# Shaping a minibinder for an MFS transporter

Our target is an MFS transporter from Betaproteobacteria.

Target sequence: MSQRTDFAFLHTLRVRWAEVDLQKVVFNGHYLTYFDVAFTEYWRGTGLPGPLEQHAAGQELYARKATIEYHAPARFDDLIEVGVRCVRIGSSSMRFALAIFREAELLITGELVYVFAESATSTPQPVPAAWRQRLASIEKQPIEGLG

Starting minibinder sequence: MKLRLKRRFPIKLFNGIELDVIILVNPSRGYWLNVNIYEQDGKVKVEVMDMEFESDEYEFDTYEEAEAFVKEIANQ

Every structure and effect we discuss comes from a computed prediction of the interface, not from a measurement.

## 1. p.Phe14Lys

We begin in a binder loop, where Phe14 nestles against the target's Ala8, Phe9, Tyr42 and Ile138. Lysine here is predicted to diminish binding, so the starting design remains our parent sequence, the one we build on. The mutant cannot be placed reliably on the target. Most likely, a charged side chain is a poor match for this greasy patch.

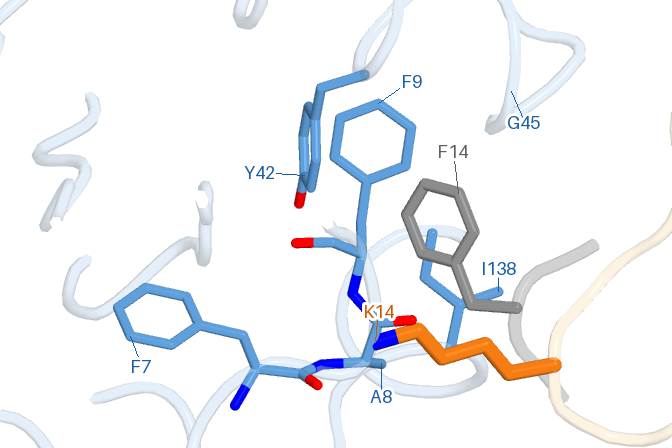
Here p.Phe14Lys is laid onto the parent's pose, with the old side chain gray, the new one orange, and target residues, including Phe9, Tyr42 and Ile138, blue. Each close-up shows one of several predicted models, with close polar atoms joined by dashes; the discussion ignores those that don't recur across predictions.

## 2. p.Phe53Tyr

Now we add a hydroxyl to Phe53, on the binder's fifth strand, which touches target residues Pro49, Gln54, Ala57, Gln59, Phe116, Pro128 and Trp131. The mutant ranks about the same and is set aside. Tyrosine hydrogen-bonds to Gln59 but leaves Gln54 and Ala57, while binder Met49 loses target Trp131. These changes may simply cancel.

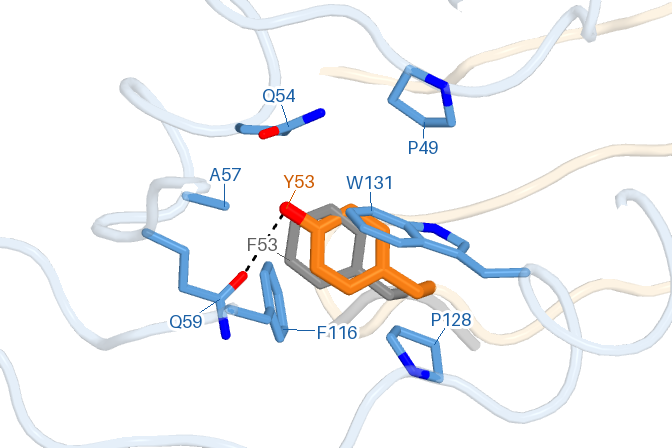
We see p.Phe53Tyr among target residues including Gln59, Phe116 and Trp131.

## 3. p.Phe14Pro

Back at the target patch around Phe9 and Tyr42, proline replaces binder Phe14. The modelled interaction gets weaker, and we keep the parent sequence. No dependable pose emerges, but proline probably covers too little of the patch and may distort the loop.

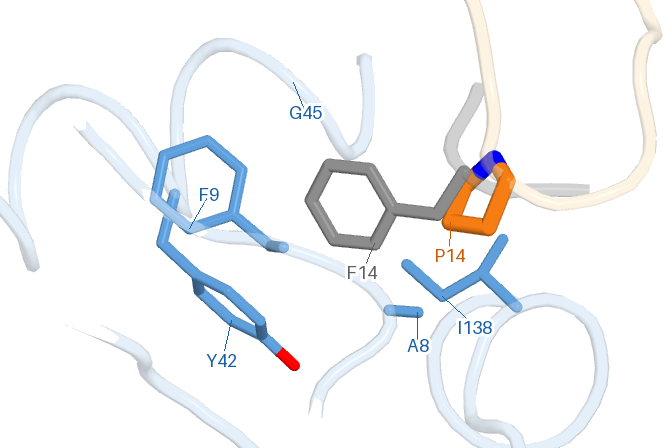
This overlay on the parent's pose shows p.Phe14Pro near target Phe9, Tyr42 and Ile138.

## 4. p.Glu47Lys

On the binder's fourth strand, Glu47 forms a salt bridge with target Arg134. What if we reverse its charge? The result is a predicted loss, so the substitution is dropped. The mutant's placement is uncertain, although repulsion between lysine and arginine is a reasonable explanation.

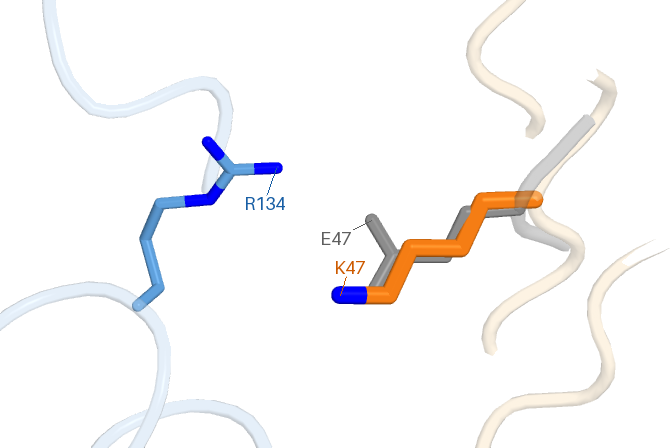
Target Arg134 appears beside p.Glu47Lys.

## 5. p.Asn34Ser

Turn to the binder's third strand, where Asn34 hydrogen-bonds to the target's Gly47 backbone and leans on its Pro49. Serine leaves predicted binding essentially unchanged, and the parent sequence stays. The shorter side chain only grazes Pro49, and binder Ile11 loses target Gly45. Apparently asparagine's hydrogen bond is dispensable.

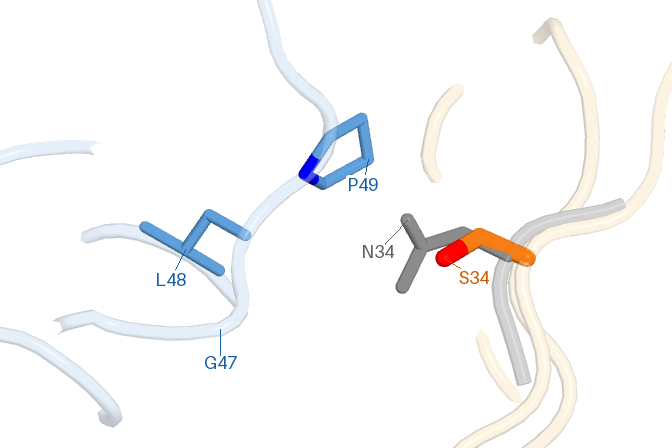
Here is p.Asn34Ser with target Gly47, Leu48 and Pro49.

## 6. p.Arg7Tyr

Tyrosine now replaces Arg7, a residue on the binder's first strand with no consistent target contact. This is expected to hurt binding, so arginine stays. The mutant has no trustworthy pose, and the parent's contacts do not explain the loss.

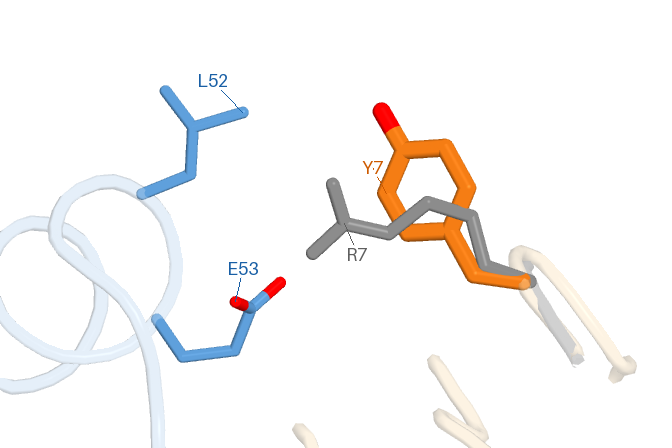
Laid onto the parent's pose, p.Arg7Tyr appears with target Leu52 and Glu53.

## 7. p.Asn34Thr

We return to binder Asn34, beside target Gly47 and Pro49, with threonine. The ranking hardly moves, and we retain asparagine. Threonine makes no lasting target contact. Binder Phe14 gains a backbone hydrogen bond to target Gly45, and binder Asn15 reaches target Ile138. Meanwhile, binder Lys6, Ile11 and Leu13 lose target Glu53, Gly45 and Ile138, respectively, perhaps an even trade.

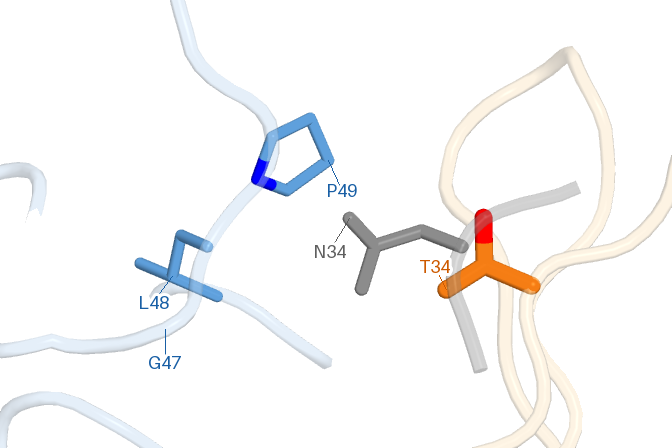
Target Gly47, Leu48 and Pro49 accompany p.Asn34Thr.

## 8. p.Leu19Pro

Leu19, on the binder's second strand, just brushes target Gly47 and Arg134. With proline there, the mutant ranks worse and is discarded. Its pose is unresolved. Because proline lacks the backbone hydrogen that strands use to pair, the damage may be to the binder's own fold.

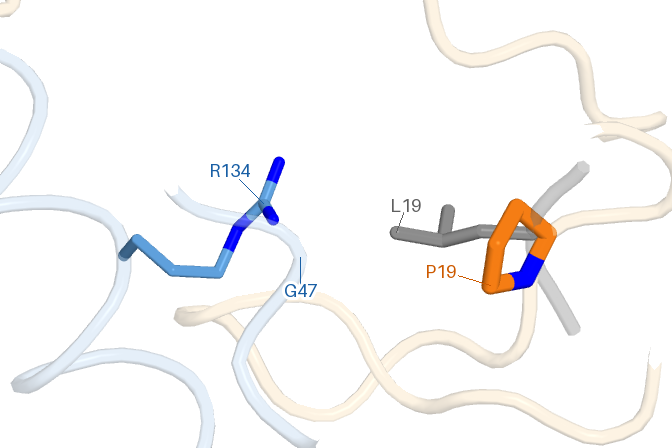
We see p.Leu19Pro superimposed on the parent's pose, with target Gly47 and Arg134.

## 9. p.Asn34Glu

Next, glutamate replaces binder Asn34, the partner of the target's Gly47 backbone and Pro49. Predicted binding falls, leaving the parent sequence in place. We have no reliable geometry, but charged glutamate cannot donate a hydrogen bond, and it may also be repelled by nearby target Glu53. Since serine and threonine are tolerated, the charge is the likelier culprit.

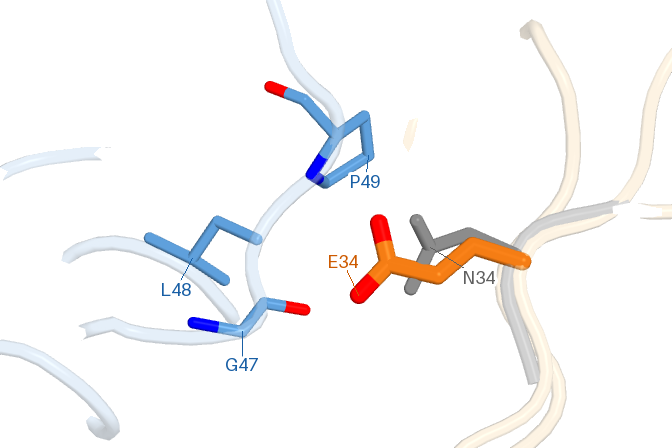
The parent's pose frames p.Asn34Glu with target Gly47, Leu48 and Pro49.

## 10. p.Phe14Ile

Consider isoleucine for binder Phe14, which covers target Ala8, Phe9, Tyr42 and Ile138. The modelled interaction holds roughly level, and phenylalanine stays. Isoleucine keeps those partners and adds packing and a backbone hydrogen bond with target Gly45. Binder Lys6, Ile11, Leu13 and Asn15 shift their contacts as in mutant 7. An aromatic ring therefore seems optional here.

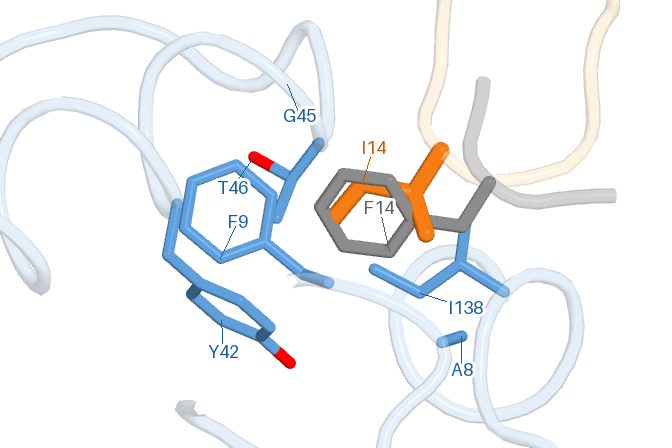
This view shows p.Phe14Ile with target Phe9, Tyr42, Gly45 and Ile138.

## 11. p.Phe14Trp

At that same nonpolar target patch, binder Phe14 now becomes tryptophan. We get a predicted loss and keep the parent sequence. No convincing pose is found; plausibly, the double ring is too large for the space.

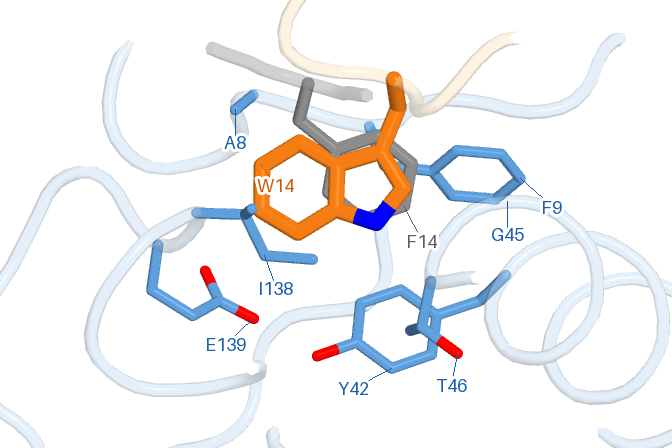
Here p.Phe14Trp is drawn with target Phe9, Tyr42, Ile138 and Glu139.

## 12. p.Asn15His

Next door in the binder's loop, Asn15 hydrogen-bonds to the backbone of target Ser137. Substituting histidine is predicted to diminish binding, so we leave it behind. The new contacts are uncertain, but a ring may fit this spot less easily than the compact amide.

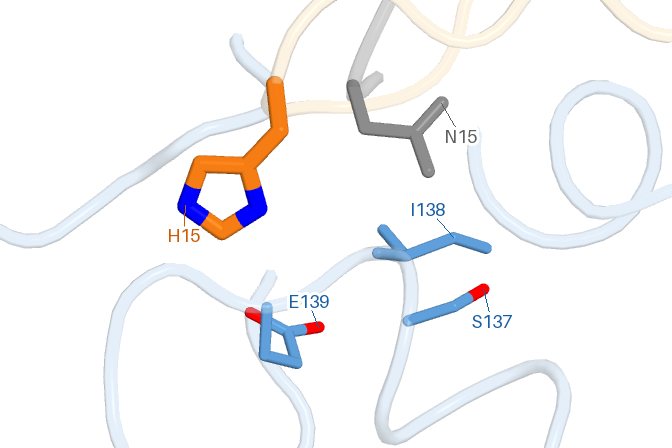
Target Ser137, Ile138 and Glu139 are shown with p.Asn15His.

## 13. p.Asn34His

Now put histidine at binder position 34, where asparagine meets target Gly47 and Pro49. This mutant ranks better and becomes the parent sequence. Histidine preserves those contacts while also packing against and hydrogen-bonding to target Glu53. That added reach probably explains the gain, although binder Lys6 gives up its salt bridge to Glu53. Binder Met49 also trades target Trp131 for Leu48.

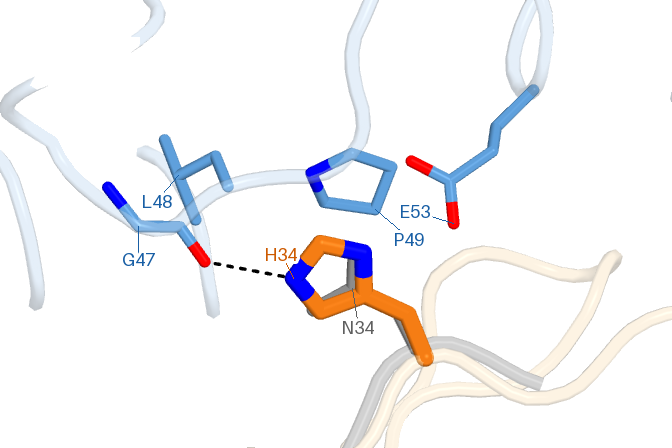
We see p.Asn34His alongside target Gly47, Leu48, Pro49 and Glu53.

## 14. p.Glu47Trp

With His34 in the binder, we replace its Glu47, the salt-bridge partner of target Arg134, with tryptophan. The modelled interaction gets far stronger, and we carry this substitution forward. Tryptophan rests against target Leu48, suggesting that burying nonpolar surface is worth more here than pairing charges.

Other shifts may contribute. Binder Phe14 gains target Thr46, and binder Asn15 engages the target's Ser137 backbone and Ile138. Binder Met49 and Phe53 release target Leu48 and Pro49, respectively.

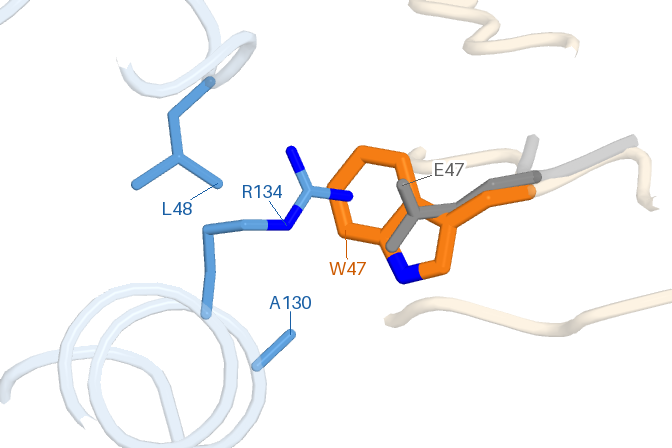
This close-up shows p.Glu47Trp with target Leu48, Ala130 and Arg134.

## 15. p.Phe14Met

In this parent sequence, binder Phe14 touches target Ala8, Phe9, Tyr42, Gly45, Thr46 and Ile138. Methionine in its place is expected to hurt and is not adopted. It retains only Ala8 and Ile138, although binder Ile11 and Trp47 pick up target Arg44 and Ala130, respectively. A slender, flexible chain seems to fill the patch less well than phenylalanine or branched isoleucine.

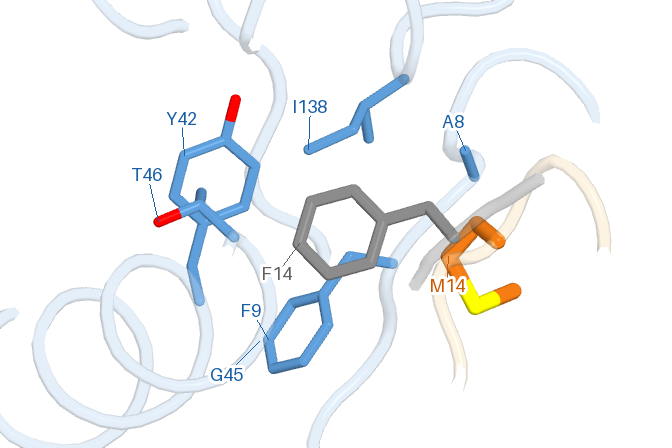
Here p.Phe14Met appears with target Ala8, Phe9, Tyr42 and Ile138.

## 16. p.Phe9Tyr

The binder's own Phe9, on its first strand, lies against target Arg44. Changing it to tyrosine is predicted to boost binding, and we keep it. Yet tyrosine only skims Arg44, so the contacts leave this gain unexplained.

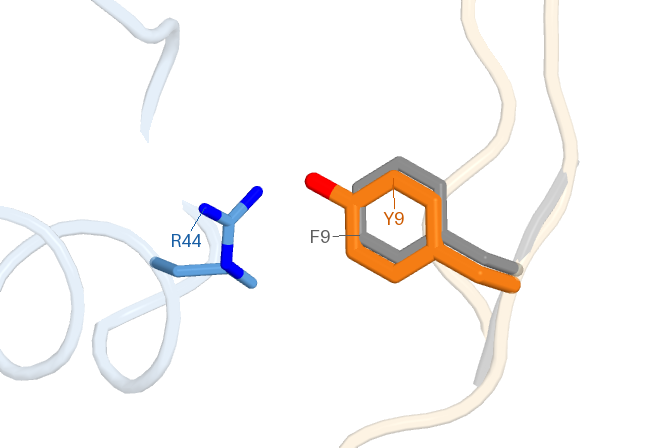
Target Arg44 is drawn with the binder's p.Phe9Tyr.

## What this target wants from a binder

Our best design carries p.Phe9Tyr/p.Asn34His/p.Glu47Trp. It ranks far better than the start, and its interface is predicted with confidence.

Final sequence: MKLRLKRRYPIKLFNGIELDVIILVNPSRGYWLHVNIYEQDGKVKVWVMDMEFESDEYEFDTYEEAEAFVKEIANQ

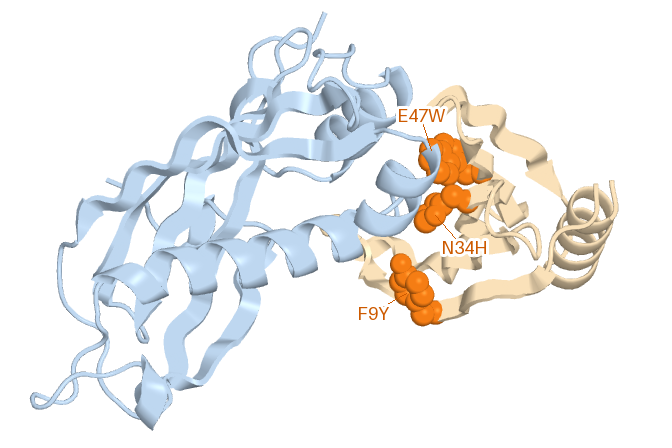
The whole final complex shows the target in pale blue, the binder in pale orange, and side chains that differ from the start as orange spheres.

The predictions favor well-fitted nonpolar side chains. At binder position 14, phenylalanine or isoleucine covers the target patch around Phe9, Tyr42 and Ile138. At 53, phenylalanine or tyrosine meets target Phe116, Pro128 and Trp131. At 47, tryptophan against target Leu48 brings the largest predicted gain.

Among polar contacts, they favor binder His34, bridging the target's Gly47 backbone and Glu53, and binder Asn15 beside target Ser137. They also prefer Tyr9 and Arg7 in the binder, for reasons the contacts do not reveal.

As for what to avoid in the binder, the predictions argue against lysine, proline, tryptophan or methionine at 14, histidine at 15, and proline within the strand at 19. They also disfavor charges that match a target neighbor: lysine at binder position 47 near Arg134, and glutamate at binder position 34 near Glu53.